Shaping a minibinder against a bacterial peptide deformylase

The starting design was a 64-residue minibinder with three helices and a trailing loop. It had no well-defined position on its target, peptide deformylase from Roseobacteraceae, an enzyme that removes the formyl group from newly made proteins. All structures here were modeled, and every effect on binding should be read as a prediction drawn from them, not a measurement.

Target sequence: MAGVRSMIRTMREILTILEHPHPCLRTVCAPAKGEVNGLIRGMFDAMYRAPGRGLAAPQVGEPIRLFVMDPSWRDGLPDPRVFVNPEIVARQGHQVNEEACLSIPGTTRRLERARRVVLAYDGRNGRRQESFEGFVAAIVQHEVDHLDGVLILDHPQAA

Starting binder sequence: VPDDSDEGRRRRFREYYEEHAEASLAELMDLYLAADDPDLLAALRELFHERFREFARDDDGPRF

Predicted starting complex, target first:
């Protein structure tokens, strides 16, 4: 019976993107543990179908510290990325971008973000750090906010 | 030693592309996340692009 349940979970085809004010969107997420490949696949599928450029696990009902992004696939340059147990360890500068959230349809906010961030995360070969700048840094900050139960509605509008 | 000529790279790209042409999005994701071979990565990016053409839209404002 365990194998059948595991197969059914593995064959789950479509994740639902939860919408504000769903309580999972306000959860401070727990560290991701164990194998998450099935969830990662479902998250990418949900992100691309929406369409979006980032998606955090709580947006699909899994309150763990995991997000995916692909900042350039709509430009014909797909580059899927996965960040397990991410933590922003440095922030520099500022920028303003218009942001929308897949969990808050029809809403855009002009938000001030750091222009550059350094993100620590669990990689294939241990903990890694990586720098992001500009638009991609804004995506990273948006998705890390989700892992702390923070939505774009919580930020002041920039001018 | 791999053949790094333009023809060798084009041959490997084509072989990877054809090998995975019928793969599901989930299968493509697994291959992409595990791959180190730049010719495989290039083929997978092209297959992703083909899968997402129907989802591409005019600029619809915010990008997240």

Each round made a mutation in the working design, meaning the best binder up to that point. In round 1, F13R left predicted binding about the same. It replaced an aromatic ring in the binder's first helix with a long, positively charged side chain. Neither version could be placed reliably on the target, so there were no contacts to compare, and the starting sequence remained the working design.

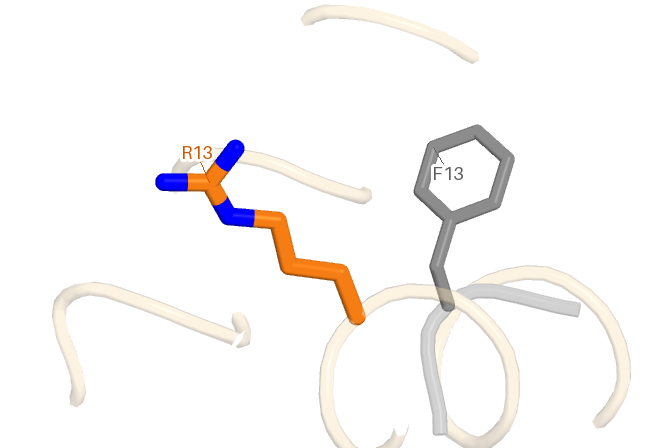
F13R is shown with the old side chain in gray and the new one in orange; target residues, blue in the close-ups, are too distant to appear here. In every panel, a dashed line is a polar contact in that particular model; the description keeps to bonds found in a majority of the models.

Round 2 tested L33E in the second helix, and predicted binding was essentially unchanged. Trading leucine for glutamate put a negative charge in place of a hydrocarbon group. With the binder's placement uncertain both before and after, the result said little about what this position needed. Leucine stayed.

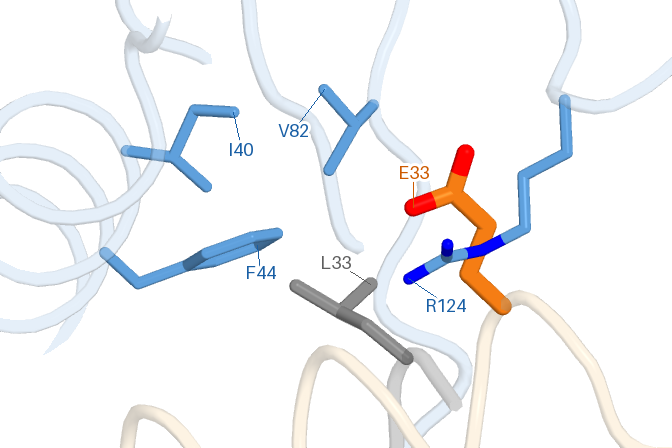
L33E is shown with target residues I40, F44, V82 and R124.

M29H, in round 3, was predicted to impair binding. A flexible, nonpolar methionine in the second helix gave way to a more polar ring. This suggested a preference for a hydrophobic side chain, although neither model was dependable enough to tie the loss to a contact. The mutation was dropped.

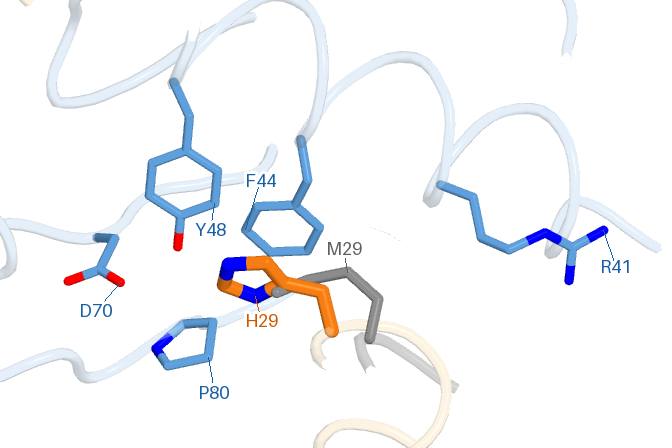
M29H appears among target residues R41, F44, Y48, D70 and P80.

In round 4, R63L made no appreciable difference to predicted binding. It removed a positive charge near the end of the binder's trailing loop and added hydrophobic surface. The binder still had no settled orientation, and arginine was retained.

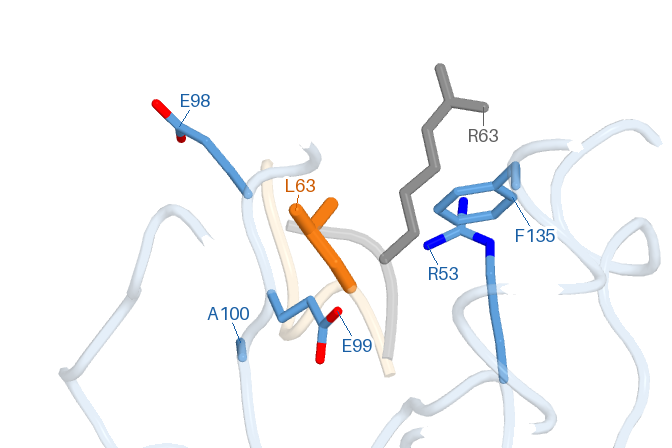
R63L is drawn with target residues R53, E98, E99, A100 and F135.

Predicted binding also held level with F55L in round 5. This position in the third helix remained hydrophobic but lost its aromatic ring. The complex was too uncertain in either form to show what the ring touched, and the working design kept F55.

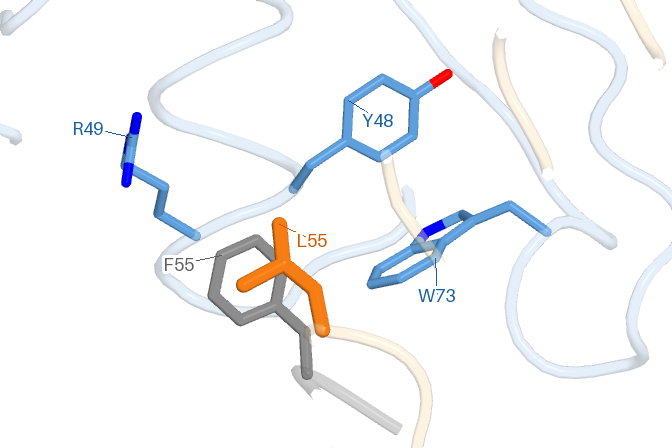
F55L is shown beside target residues Y48, R49 and W73.

Round 6 introduced R45Y, and predicted binding was weaker. Tyrosine brought a rigid, neutral ring to a site in the third helix where arginine had offered reach, charge and several hydrogen-bond donors. Any of these might have mattered, but there were no trustworthy contacts to decide among them. The binder kept R45.

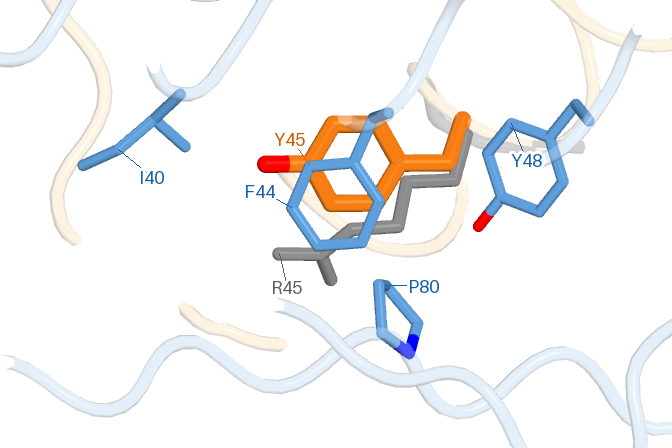
R45Y is shown with target residues I40, F44, Y48 and P80, with the old binder superimposed on the new pose.

With F52L in round 7, predicted binding was much stronger. The binder now took up a well-defined position, in which L52 of its third helix nestled against target residues Y48, W73 and P78. Aromatic rings and proline offer a largely nonpolar surface that suits leucine. Because phenylalanine is hydrophobic too, the likely difference was shape: its larger, flat ring may have kept the helix from seating. The F52L variant became the working design.

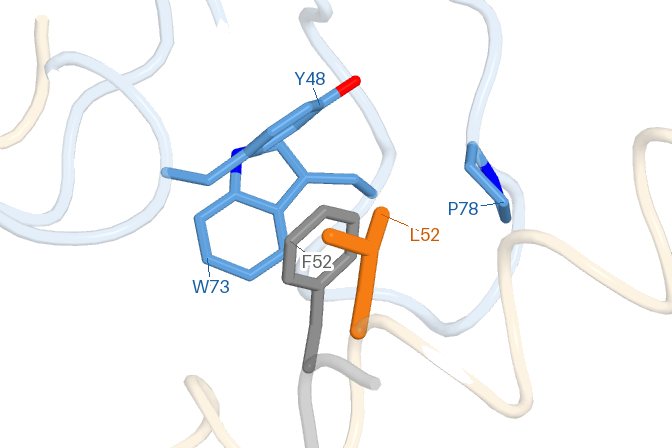
F52L is drawn with target residues Y48, W73 and P78.

Round 8 tried L33E in this new background, where it was predicted to impair binding severely. Binder L33 had rested against target V82, and with glutamate the binder's placement became uncertain again. Pressing a carboxylate against valine would strip away water without supplying a polar partner, which probably explained the loss. The same mutation may have looked harmless in round 2 because there was no settled interface to disrupt. It was rejected.

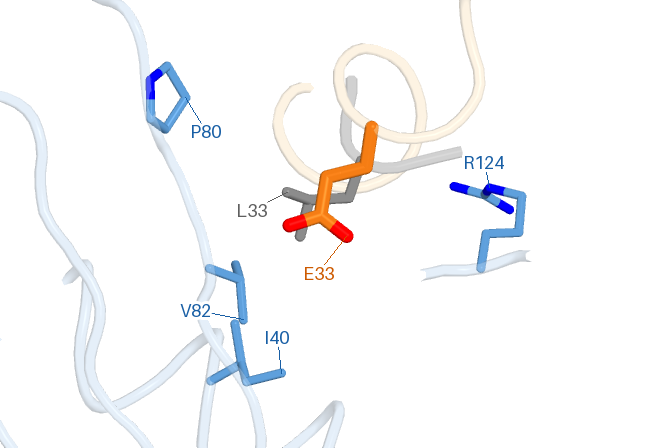
L33E appears with target residues I40, P80, V82 and R124.

In round 9, M29L was predicted to improve binding. Methionine had lain against target F44 and P80; leucine preserved those contacts and also reached target R41. Elsewhere, binder Y32 met target D79, binder F48 met target Y48, and binder R45 formed a hydrogen bond to the backbone of target P78. The branched, less flexible leucine may have helped both helices settle, and the nonpolar surroundings were consistent with histidine's earlier poor showing. M29L was carried forward with F52L.

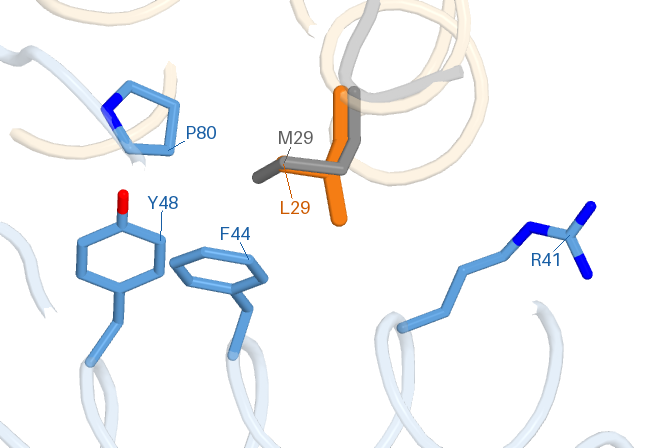
M29L is shown among target residues R41, F44, Y48 and P80.

D30W gave weaker predicted binding in round 10. Binder D30, on the second helix, had formed a salt bridge with target R41, whereas tryptophan leaned against target N37. A new salt bridge between binder D59 and target R74 did not make up the difference. The cost could have come from the lost charge pair or from accommodating a bulky ring, and this round alone could not separate the two. Aspartate stayed.

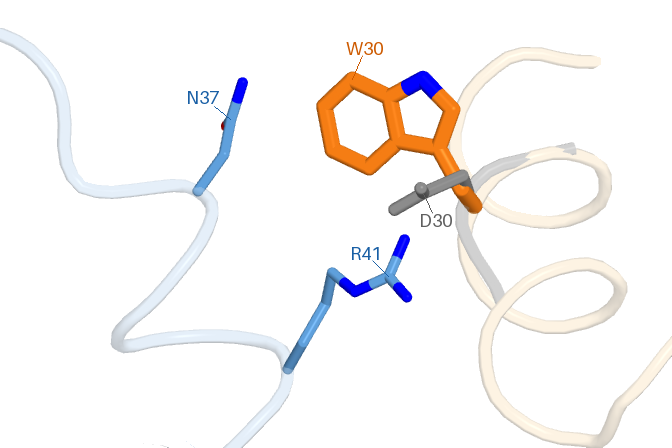
D30W is drawn beside target residues N37 and R41.

Round 11 reversed a charge in the trailing loop with R57D, and predicted binding scarcely moved. The backbone of binder R57 had made a hydrogen bond to target R74, and aspartate formed a salt bridge with that residue instead. Hydrogen bonds involving backbone atoms also appeared between binder G61, P62 and R63 and target R53, A100 and A50, respectively. The added contacts brought no net benefit, perhaps because exposed polar groups interact nearly as well with water. The mutation was not kept.

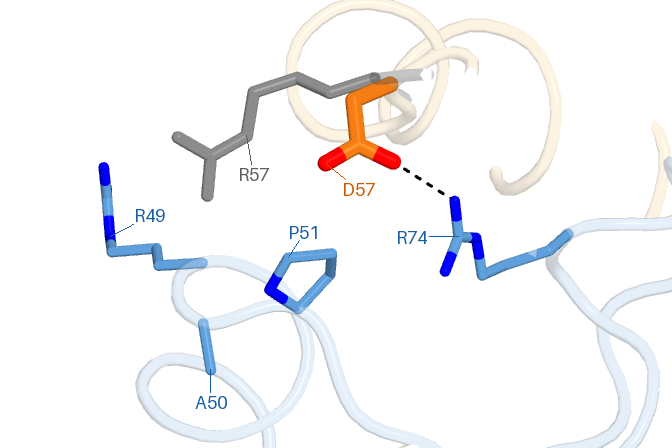
R57D appears with target residues R49, A50, P51 and R74.

Predicted binding was stronger with F48M in round 12. Binder F48, on the third helix, had touched target Y48, P78 and P80, while methionine kept only the proline contacts. At the same time, binder L29 exchanged its contact with target R41 for one with target Y48. A plausible reading was that the slimmer, more flexible side chain let its neighbors fit better around that tyrosine. F48M joined the working design.

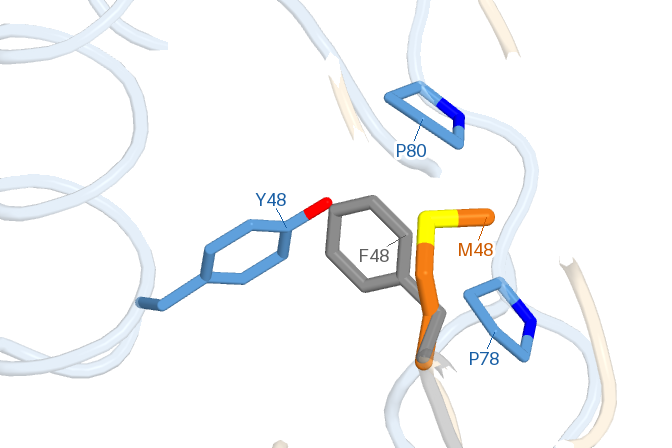
Binder mutation F48M is shown with target residues Y48, P78 and P80.

In round 13, D30T had little effect on predicted binding. Aspartate had both rested against target R41 and paired with its charge, whereas threonine only grazed it. The salt bridge therefore seemed dispensable, which made bulk the more likely reason for tryptophan's penalty at this position. The working design retained D30.

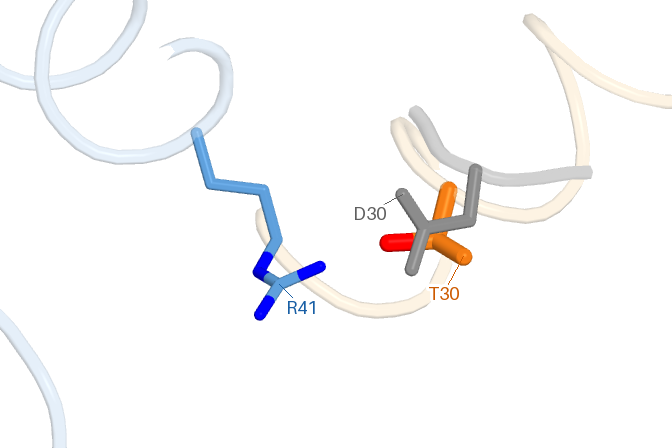
D30T is drawn next to target residue R41.

Round 14 lengthened an acidic side chain with D59E, leaving predicted binding about where it was. In the trailing loop, the backbone hydrogen bond from binder D59 to target R74 gave way to contact between glutamate and target P51. Either the exchange was even or neither interaction contributed much, and the mutation was set aside.

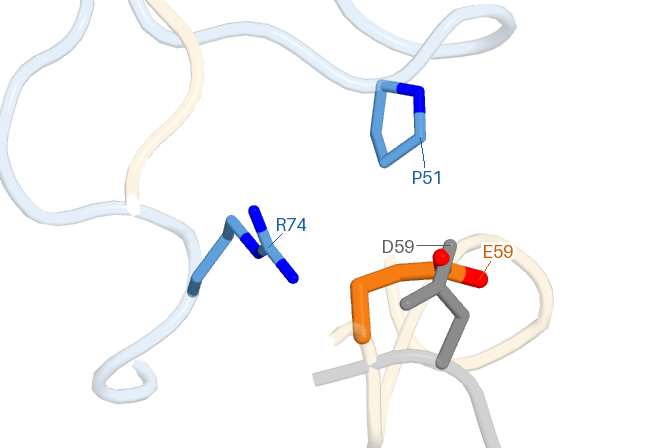
D59E is shown with target residues P51 and R74.

D59S, in round 15, was likewise neutral for predicted binding. The small, uncharged serine lost the backbone hydrogen bond and merely brushed target R74. Taken with the glutamate result, this suggested that neither the charge nor the exact length of binder residue 59 was important. Aspartate remained.

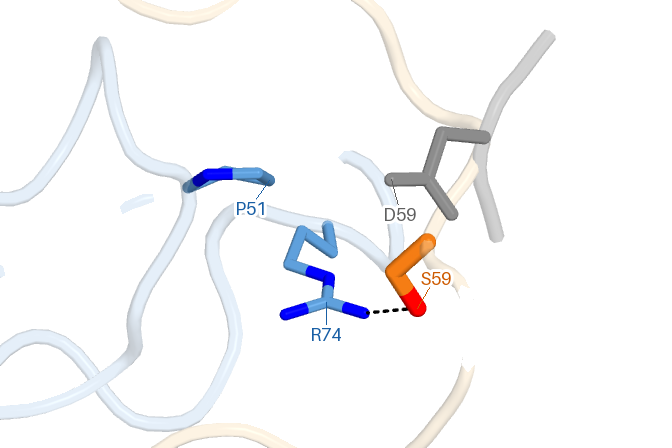
D59S appears alongside target residues P51 and R74.

Round 16 tested R63V, with no clear change in predicted binding. Binder R63 had skimmed the target loop from A50 to R53, along with target A100 and L102. Valine sat more closely against A100 and L102, and its backbone formed a hydrogen bond to target R53. Although a small hydrophobic group suited these neighbors, the closer contacts did not translate into a gain, and the mutation was left out.

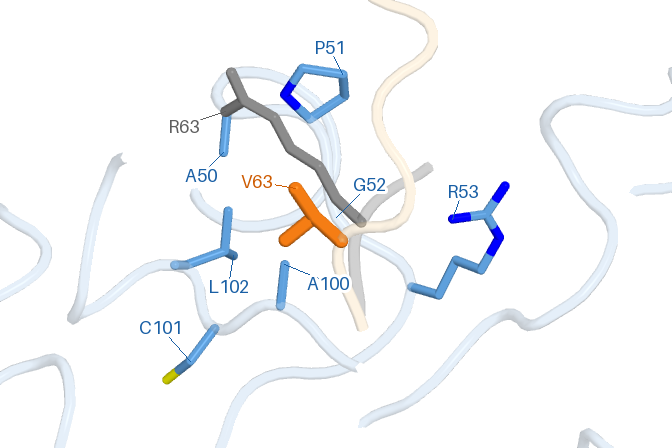
R63V is drawn with target residues A50 through R53 and A100 through L102.

Predicted binding stayed much the same with A56D in round 17. Alanine, just past the binder's third helix, had touched target W73. Aspartate instead lay against target R74 and formed a salt bridge with it. The new charge pair may simply have offset the lost nonpolar contact, and the working design kept A56.

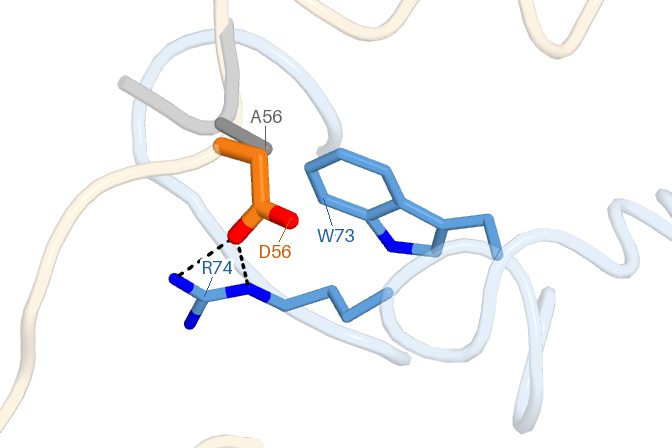
A56D is shown beside target residues W73 and R74.

In round 18, H49R was predicted neither to improve nor to impair binding appreciably. From the third helix, both side chains contacted target G76 and P78, and arginine added a hydrogen bond to the G76 backbone. The cost of holding a long, flexible side chain still may have canceled that bond's value. Histidine was retained.

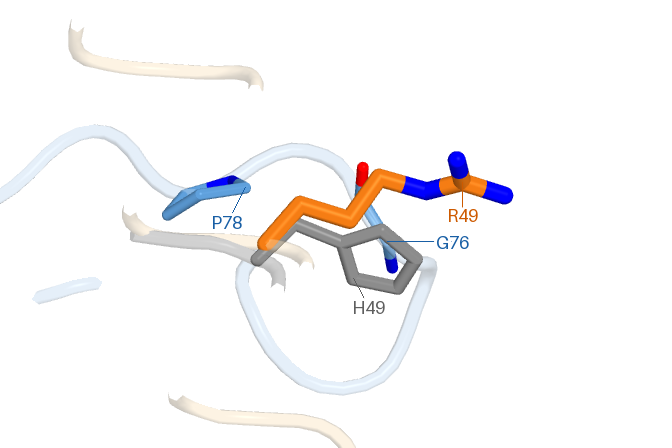
H49R appears with target residues G76 and P78.

Round 19 changed the binder's C-terminal residue with F64P, and predicted binding was about the same. Phenylalanine had lain among target E99, F135, A138, I139 and H142, with a hydrogen bond joining its backbone to that of target R53. Proline made no persistent contact with the target. The contacts did not explain why so large a loss was tolerated, though the tail may have been only loosely held. The mutation was not adopted.

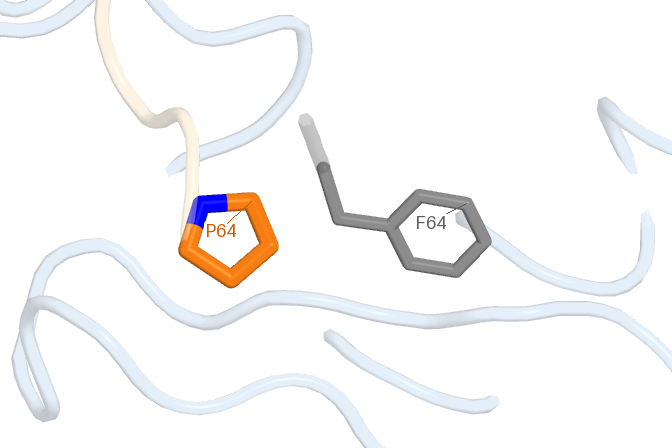
F64P is shown with the old binder superimposed on the new pose and no target residue near enough to draw.

The best design overall was M29L/F48M/F52L. Its predicted binding was much stronger than that of the starting design, and its modeled interface was well defined.

Final binder sequence: VPDDSDEGRRRRFREYYEEHAEASLAELLDLYLAADDPDLLAALRELMHERLREFARDDDGPRF

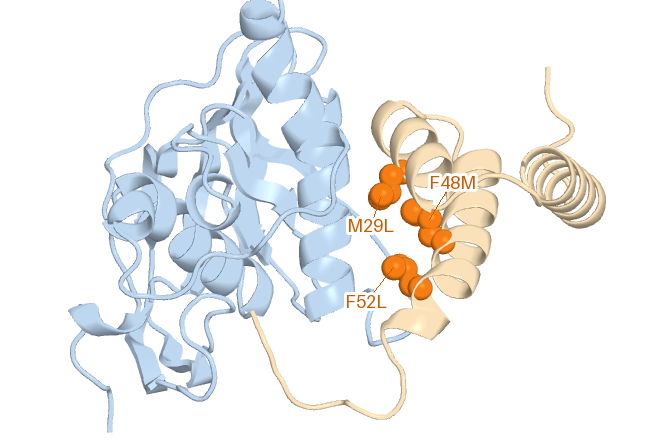
The whole final complex is shown with the target in pale blue, the binder in pale orange and the side chains of M29L/F48M/F52L as orange spheres.

The predictions favored a binder that covered the target's F44, Y48, W73, P78, P80 and V82 with medium-sized hydrophobic side chains from its second and third helices. The key binder positions were leucine at 52, 29 and 33 and methionine at 48, flanked by L25 and F55 against target Y48. Around this core, binder R45 donated hydrogen bonds to the backbone of target L77 and P78, and arginine was preferred to tyrosine in the starting background. Binder Y32 bonded to target D79, and binder D36 and the backbone of A34 engaged target R124, although these positions were never varied.

The choices to avoid, according to the predictions, were phenylalanine at binder positions 48 and 52, histidine at 29, a negative charge at 33 and a bulky ring at 30. Position 49 and the trailing loop tolerated the mutations tried, but extra hydrogen bonds and salt bridges there brought no predicted gain. What the models favored above all was a close nonpolar fit around the target's aromatic residues and prolines.